A loop phenylalanine, a large hydrophobic side chain open to a partner, is the most distinctive feature of this site on the DUF2513 domain-containing protein from Pseudomonadales. The binder is an 83-residue helical minibinder.

Target sequence: MSLSNIERFDEITGEVFAKLYLNFPVPCLLRAADYVASATVFNEHLGSDVPSEDAEFFFACIRWLEGSGYITAKAENGFYVAEAVLTSKGLEVLRAMPSSLQGKASIGERLGDTAARGGKEIARMLVSEALSLGTRIVGQQVGLVV
Starting binder: SEEEIKLNYLRLGSQIKKNLLEELGFKALDEFLEILYKEDFRGSPREFIIKLGEKYKEFLKKKGFSEEKVKKAFKKAIERLQQ

Predicted structure:
């Protein structure tokens, strides 16, 4: 069964959140190859591997998370993103307790468990809850002039 | 921002250029900069790498490098980028 784009996004986001939460506040390098099955594809005309469409999807997820205020990151070169770290909003949603699961572990801690032991359906549910909480934190966002 | 995105692609294109020219032992700074500045910085890094790679390949073939030598150098240049 193939996953929808939303399901793929939720799984990638869960793994990214797990890594950044575990390492917070140390910036991380996020390689597309660690999150998608085939991050490169051989281009015969150039004679080289280039980023795949799956890698494009991974970086689209990262860009959305950054634009929505959950992470910051630096240079993207088609193979990895450097210096990824949770924002205060990202940390806040991951420190929250999940309403849909029993126990005292935060969303971020439970995502760490799913990254280590599997449980992609649980991870998708946790991501959905984290992002729902995040919409309530940034209800008055307007464009900033820098 | 648009400026940060543009700067990111200029850095990526310049790094690919640097790696490629080092693999070939060739210096053509001005022409490569002109190619890089004319590239469309919209789209994904995948699309950018492919489009820039095509223009760099065509330029180097005009300078007398064989297609096989350019492909080999480009492969190594991209491998270095992934490190």
């Amino acid at each position: 069964m193939s996953l929808s784009n939303i399901e793929r996004f939720d799984e990638i986001t869960g793994e990214v959140f797990a890594k950044l939460y575990l390492n917070f506040p140390v910036p991380c390098l996020l390689r597309a190859a660690d999150y998608v099955a085939s991050a490169t594809v051989f281009n015969e005309h150039l004679g080289s591997d280039v980023p795949s469409e799956d890698a494009e999807f991974f970086f689209a997820c990262i860009r959305w998370l950054e634009g929505s205020g959950y992470i910051t990151a630096k240079a993207e070169n088609g193979f990895y993103v450097a210096e990824a770290v949770l924002t205060s909003k990202g940390l806040e949603v991951l420190r929250a307790m999940p309403s849909s699961l029993q126990g005292k572990a935060s969303i971020g801690e439970r995502l760490g468990d799913t990254a280590a032991r599997g449980g992609k359906e649980i991870a998708r549910m946790l991501v959905s809850e984290a992002l729902s909480l995040g919409t309530r934190i940034v209800g008055q966002q307007v464009g900033l002039v820098v | 921002s648009e400026e940060e995105i543009k700067l990111n692609y200029l850095r990526l294109g310049s790094q690919i250029k640097k790696n490629l020219l080092e693999e070939l032992g060739f210096k053509a700074l001005d022409e490569f900069l002109e190619i890089l500045y004319k590239e469309d910085f919209r789209g994904s890094p995948r699309e950018f790498i492919i489009k820039l790679g095509e223009k760099y390949k065509e330029f180097l073939k005009k300078k007398g490098f064989s297609e096989e030598k350019v492909k080999k150098a480009f492969k190594k240049a991209i491998e270095r980028l992934q490190q």

That phenylalanine is the target's Phe79. In the starting design, Ile49, Ile78, Leu81 and Gln82 of the binder all lay against it. Around it sit a strand with Val50 and Pro51, a loop with His45 and Leu46, and several acidic residues, among them Glu56 and Glu66. The structures are computed, and so are the outcomes: "better" and "worse" reflect predicted interface scores, not measured affinities.

## Design 1: R11K/Q82M

Introduced into the binder, R11K/Q82M gave a predicted affinity that was greatly improved over the starting design, and both replacements were carried forward. Residue 11, on helix 1, had no steady target contact before or after. On helix 4, Met82 kept what Gln82 had: a backbone hydrogen bond to the target's Arg31 and contact with Phe79. Methionine's less polar side chain probably suits that aromatic neighbor better, though the pair was not separated.

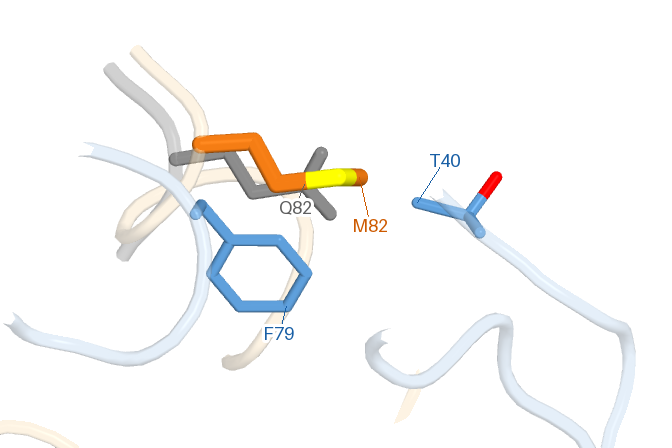
Close-up of Q82M, with the old side chain in gray, the new one in orange, and the target's Thr40 and Phe79 in blue. These views use one predicted model apiece and draw its polar contacts as dashes; the text counts only contacts that most of the models share.

## Design 2: E4I/F74Y

Against the target, the E4I/F74Y variant was predicted to perform far worse than the running best, which stayed as it was. Glu4 on helix 1 had made no steady contact, while Phe74 on helix 4 had covered the target's Leu46 and Ser48. The model did not place this complex reliably, so its new contacts cannot be read. Tyrosine's added hydroxyl may be unwelcome beside Leu46.

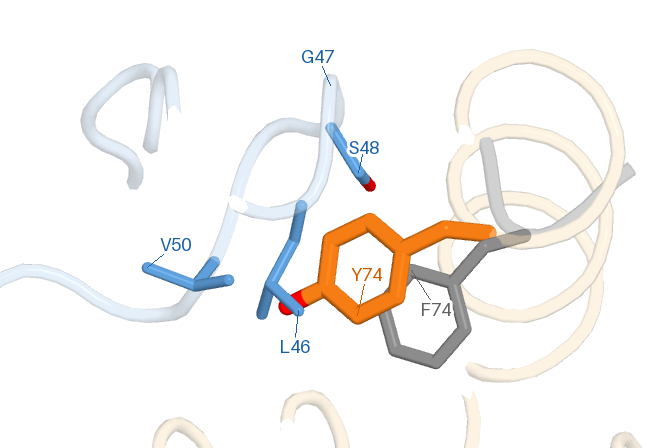
Close-up of F74Y, laid onto the earlier design's pose, with the target's Leu46, Gly47, Ser48 and Val50.

## Design 3: N8D/Y9N/L21S/K75R

Predicted binding affinity following N8D/Y9N/L21S/K75R turned out higher, and all four replacements joined the running best. On helix 1, Asn8 had touched the target's Ala75 and hydrogen-bonded to the backbone of Glu76; Asp8 instead put a like charge near Glu76. Residues 9 and 21 had no steady contact in either form, and Arg75 on helix 4 kept lysine's contact with Ser48. These contacts do not explain the gain.

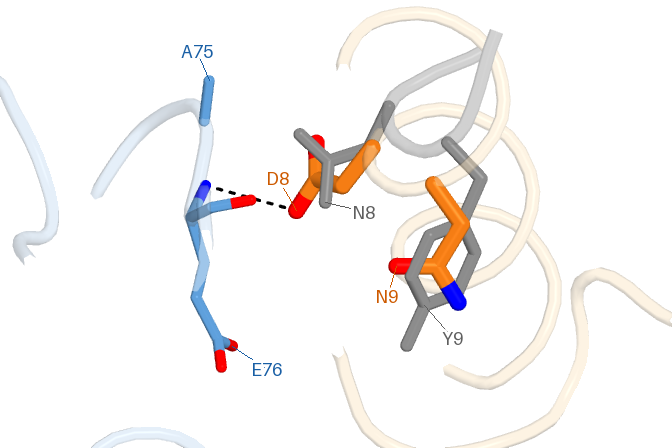
Close-up of N8D and Y9N, with the target's Ala75 and Glu76.

## Design 4: E4K/E47K

Modeling suggested that, upon E4K/E47K, the binder gained affinity for the target, and both replacements were kept. Glu4 and Glu47 had each sat near a target residue of like charge, Glu66 and Glu56 respectively. Lys4 formed a salt bridge with Glu66 and a hydrogen bond to the backbone of Ala73; Lys47, on helix 3, formed a salt bridge with Glu56. Replacing repulsion with attraction probably helped, but the two shares cannot be divided.

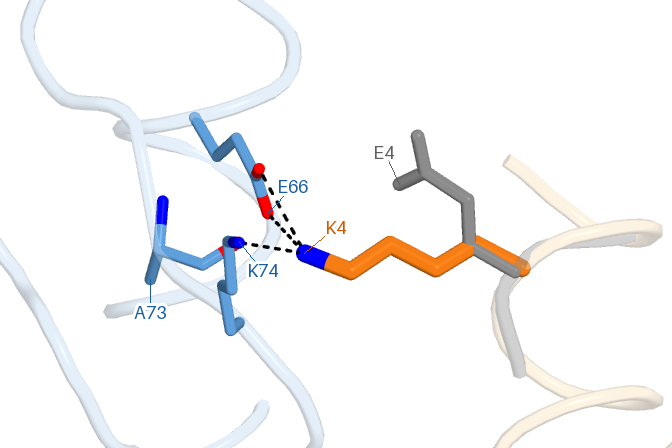
Close-up of E4K, with the target's Glu66, Ala73 and Lys74.

## Design 5: G53A/K71Q

Introduced into the binder, G53A/K71Q gave a predicted affinity that was severely compromised, so neither replacement was kept. Ala53 on helix 3 gained contact with the target's Leu46. On helix 4, Lys71 had hydrogen-bonded to the backbone of Glu44; Gln71 bonded to that of His45 instead, still touching Leu46 and Gly47. The salt bridge from Lys47 to Glu56 also vanished. Losing a positive charge near Glu44 may have contributed.

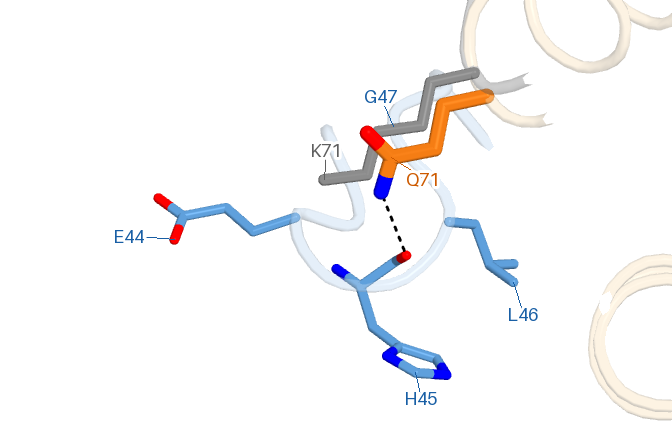
Close-up of K71Q, with the target's Glu44, His45, Leu46 and Gly47.

## Design 6: R46Y/K71H

Against the target, the R46Y/K71H variant was predicted to perform far worse than the running best, which was retained. Arg46 on helix 3 had hydrogen-bonded to the backbone of Pro51 and lain against Pro51, Ser52, Glu53 and Glu56. Tyr46 lost the hydrogen bond and the contact with Glu53. His71 again traded Glu44's backbone for that of the target's His45. Tyrosine brings no positive charge to this acidic patch, a plausible part of the loss.

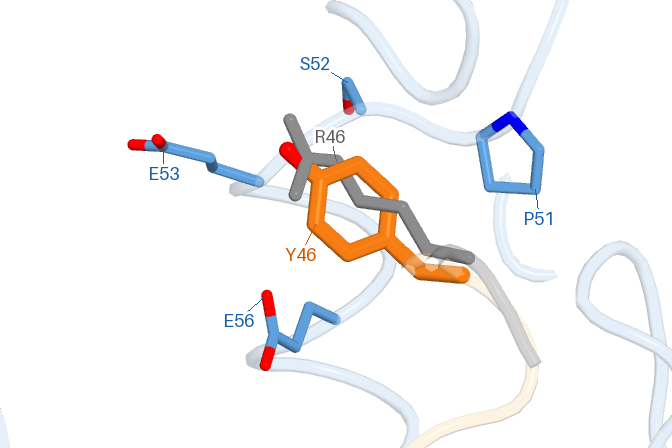
Close-up of R46Y, with the target's Pro51, Ser52, Glu53 and Glu56.

## Design 7: I50V/F74I

Predicted binding affinity following I50V/F74I turned out much lower, and the running best did not change. The binder's Val50, on helix 3, still met the target's Val50, as isoleucine had. Ile74 held on to Leu46 but lost Ser48. Elsewhere, contact between the binder's Ile5 and the target's Arg63 disappeared, as did the Lys47 salt bridge. Both new side chains are smaller, so they may have filled the interface less well.

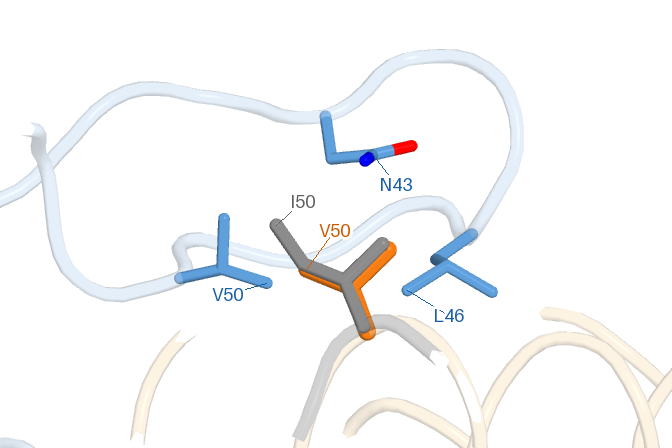
Close-up of I50V, with the target's Asn43, Leu46 and Val50.

## Design 8: R75E/I78S

Modeling suggested that, upon R75E/I78S, the binder lost affinity for the target, so the replacements were dropped. Arg75 had rested on Ser48; Glu75 made only marginal contact with Gly47 and Ser48. Ile78, also on helix 4, had covered Phe79, whereas Ser78 hydrogen-bonded to the backbone of Asp49. Ile49 lost its contact with Phe79 too. Small, polar serine is probably a poor substitute for isoleucine beside an aromatic ring.

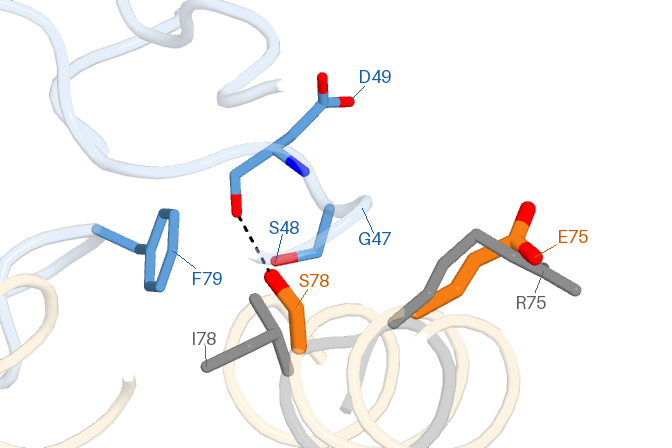
Close-up of I78S and R75E, with the target's Gly47, Ser48, Asp49 and Phe79.

## Design 9: D8Q/L81D

Introduced into the binder, D8Q/L81D gave a predicted affinity that was compromised, and the running best stood. Gln8 kept its contact with Ala75 but lost aspartate's hydrogen bond to the backbone of Glu76. Near the end of helix 4, Leu81 had lain against Phe79; Asp81 gave that up, while its backbone hydrogen-bonded to Asn77. A charged side chain is likely a weak partner for Phe79.

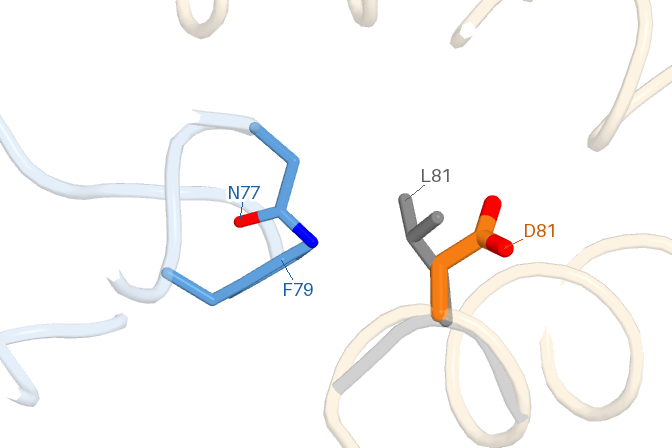
Close-up of L81D, with the target's Asn77 and Phe79.

## Design 10: R46Y/Q83V

Against the target, the R46Y/Q83V variant was predicted to perform far worse than the running best, and neither replacement was carried forward. This time Tyr46 touched only Pro51, losing arginine's hydrogen bond and its other neighbors. Val83, in the closing loop, gained a backbone hydrogen bond to Arg31. Asp8 lost its bond to the backbone of Glu76. The missing positive charge at residue 46 again offers a reasonable, unproven explanation.

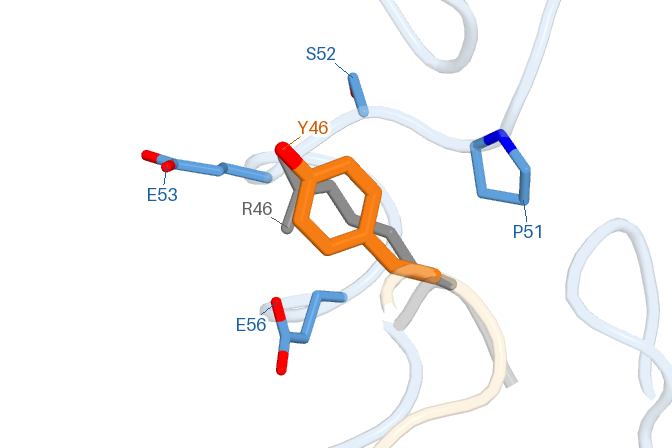
Close-up of R46Y, here tried alongside Q83V, with the target's Pro51, Ser52, Glu53 and Glu56.

## Design 11: P45H/L81W

Predicted binding affinity following P45H/L81W turned out lower, leaving the running best in place. The binder's His45, at the start of helix 3, touched the same target residues as proline: Glu76, Asn77 and Gly78. Trp81 kept Phe79 and added Asn77. The Lys47 salt bridge was lost, but the local contacts do not account for the decline.

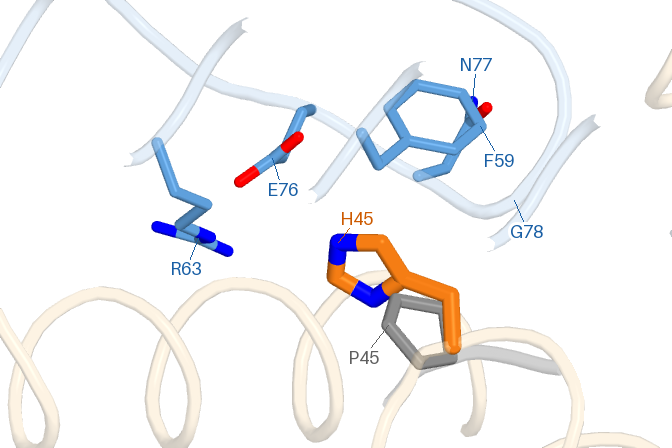
Close-up of P45H, with the target's Phe59, Arg63, Glu76, Asn77 and Gly78.

## Design 12: K57E/F74D

Modeling suggested that, upon K57E/F74D, the binder lost much of its affinity for the target, and it was set aside. Lys57 on helix 3 had hydrogen-bonded to both the backbone and the side chain of the target's His45, and Phe74 had covered Leu46 and Ser48. The predicted pose was too uncertain to show what replaced them. Aspartate's charge would be expected to sit poorly against Leu46.

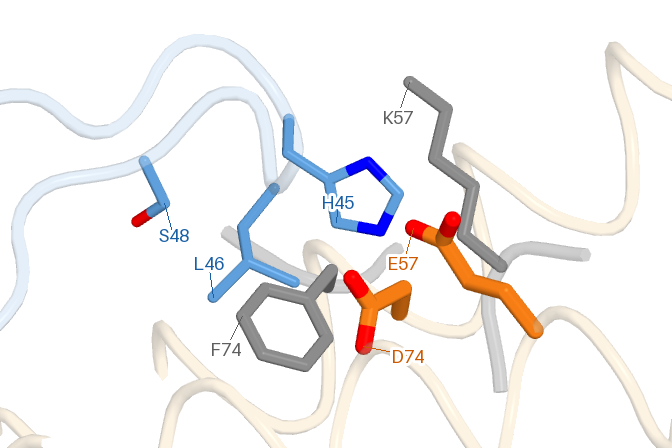
Close-up of K57E and F74D, with the target's His45, Leu46 and Ser48.

## Design 13: L12P/R75Q

Introduced into the binder, L12P/R75Q gave a predicted affinity that was severely compromised, so the running best was kept. Leu12 on helix 1 had rested on Asn77; Pro12 only grazed Glu76. Gln75 still reached Ser48. Lys4 lost its salt bridge and hydrogen bond, and Ile5 its contact with Arg63. Proline cannot supply the usual backbone hydrogen bond inside a helix, which may have disturbed helix 1.

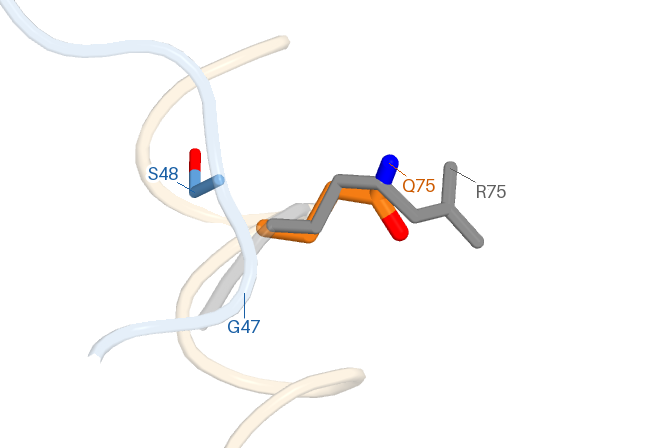
Close-up of R75Q, with the target's Gly47 and Ser48.

## Design 14: K11D/L12E/I50W/I78A

Against the target, the K11D/L12E/I50W/I78A variant was predicted to perform far worse than the running best, which remained. Lys11 had made slight contact with Ala75, Leu12 had met Asn77, the binder's Ile50 the target's Val50, and Ile78 Phe79. No trustworthy arrangement emerged for the new side chains. Alanine's smaller size would leave Phe79 less covered, but with four replacements no single cause can be named.

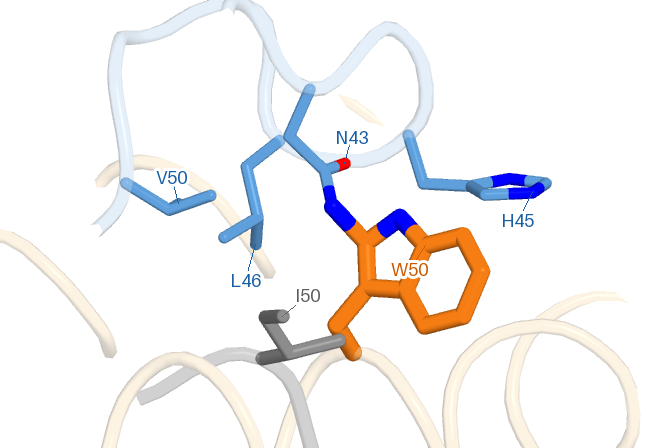
Close-up of I50W, with the target's Asn43, His45, Leu46 and Val50.

## Design 15: D8E/K47F/I49T/K71E

Predicted binding affinity following D8E/K47F/I49T/K71E turned out much lower, and none of the four was kept. They replaced Asp8, bonded to the backbone of Glu76; Lys47, paired with Glu56; Ile49, resting on Pro51 and Phe79; and Lys71, bonded to the backbone of Glu44. The new contacts could not be modelled with confidence. Glu71 would place negative charge near Glu44, one likely problem among several.

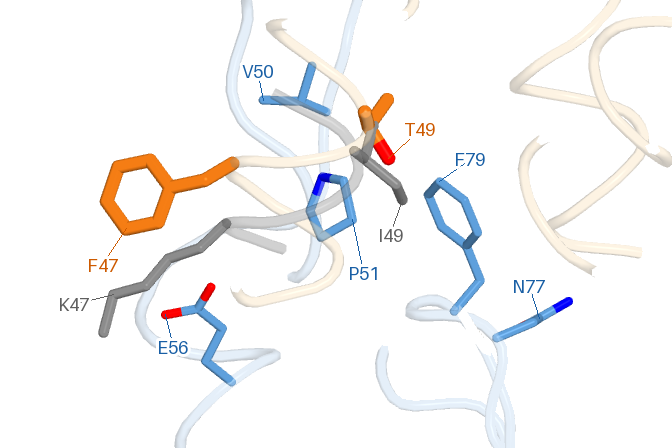
Close-up of I49T and K47F, with the target's Val50, Pro51, Glu56, Asn77 and Phe79.

## Design 16: K17A/E58K

Modeling suggested that, upon K17A/E58K, the binder gained affinity for the target, and both replacements were carried forward. Neither residue 17 on helix 1 nor residue 58 on helix 3 had a steady target contact, before or after. Elsewhere, Asp8 gained a salt bridge with Arg63 and Lys11 settled against Ala75, while Lys47 lost its bridge to Glu56. How the replacements led to this is not evident from the contacts.

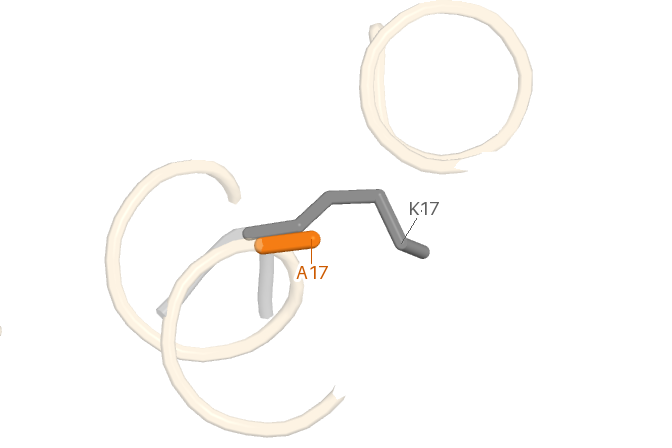
Close-up of K17A, with no target residue close enough to be drawn.

## Design 17: K4Y/P45G/F74I/Q83E

Introduced into the binder, K4Y/P45G/F74I/Q83E gave a predicted affinity that was compromised, so the running best was unchanged. Tyr4 lost every steady contact lysine had made, including the salt bridge with Glu66. Gly45 and Ile74 kept only faint contacts, and Glu83 lost the backbone hydrogen bond to Arg31. The Lys47 salt bridge returned without rescuing the design. Tyrosine's lack of positive charge opposite Glu66 is one probable factor.

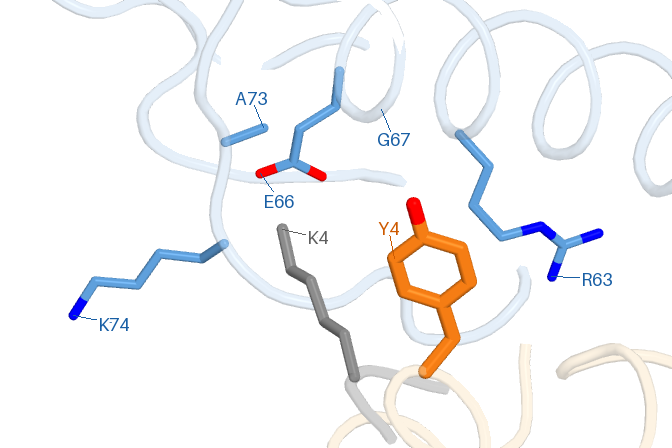
Close-up of K4Y, with the target's Arg63, Glu66, Gly67, Ala73 and Lys74.

## Design 18: K4E/P45L

Against the target, the K4E/P45L variant was predicted to perform far worse than the running best, and it was not adopted. Glu4 put a like charge back near Glu66, in place of lysine's salt bridge. Leu45 touched the same residues as proline: Glu76, Asn77 and Gly78. Asp8 also lost its hydrogen bond to the backbone of Glu76. Repulsion at Glu66 is the likelier contributor, though the pair was not separated.

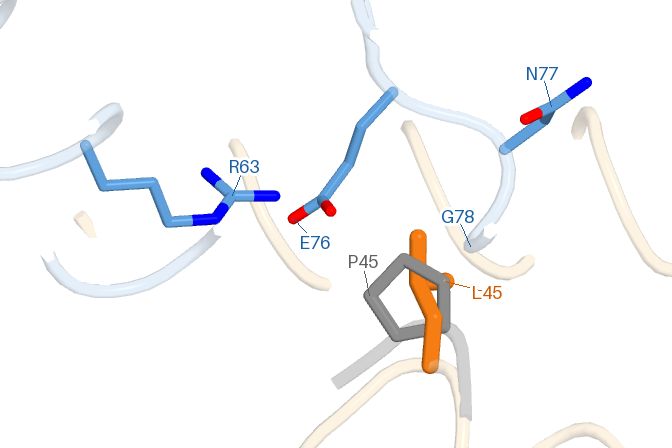
Close-up of P45L, with the target's Arg63, Glu76, Asn77 and Gly78.

## Design 19: R75T/M82L

Predicted binding affinity following R75T/M82L turned out much lower, and the running best held. Thr75 exchanged arginine's contact with Ser48 for a hydrogen bond to the backbone of Gly47. Leu82 still touched Phe79, but the backbone hydrogen bond to Arg31 was gone. Since leucine is also hydrophobic, polarity alone cannot explain the result at residue 82.

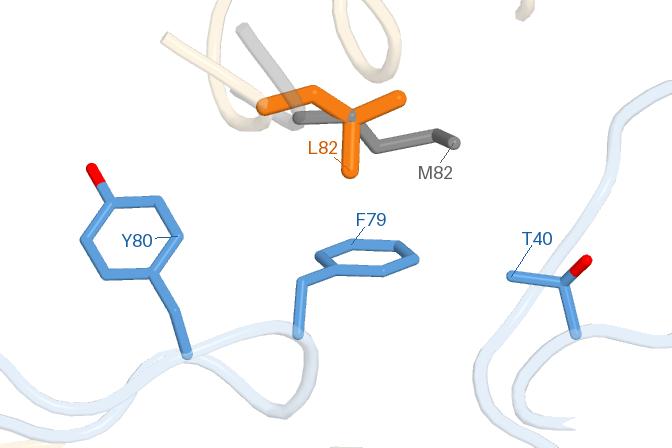
Close-up of M82L, with the target's Thr40, Phe79 and Tyr80.

## The overall best

The best design was the one completed by K17A/E58K, predicted to bind far better than the starting design.

Final binder: SEEKIKLDNLKLGSQIAKNLSEELGFKALDEFLEILYKEDFRGSPRKFIIKLGEKYKKFLKKKGFSEEKVKKAFRKAIERLMQ

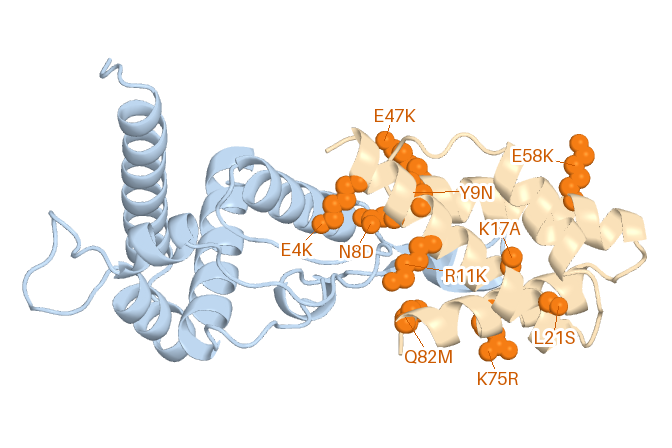
The whole final complex, with the target in pale blue, the binder in pale orange, and the side chains that differ from the start as orange spheres.

## What this target wants from a binder

The predictions favor a hydrophobic cover over Phe79, supplied by Ile49, Ile78 and Met82. Leu81 seems best left alone, since aspartate and tryptophan both appeared in weaker designs. Nearby, Ile50 suits the target's Val50, and Phe74 suits Leu46 and Ser48; smaller, larger or more polar substitutes there all came with losses.

Around that core, they favor positive charge facing the acidic residues: Lys4 at Glu66 has the clearest support, followed by Arg46 near Glu53 and Glu56, and Lys71 near Glu44. Lys47 arrived with a gain, but its salt bridge is absent from the final model. Lys57, bonded to the target's His45, is worth keeping, as are Asp8, Leu12, Pro45 and Arg75, though the reasons are less clear.

What to avoid is negative charge near Glu66 or Glu44, polar or charged side chains against Phe79 and Leu46, and proline within helix 1. Most replacements were tested together, so these are leanings rather than rules, and some gains came from residues with no steady target contact at all.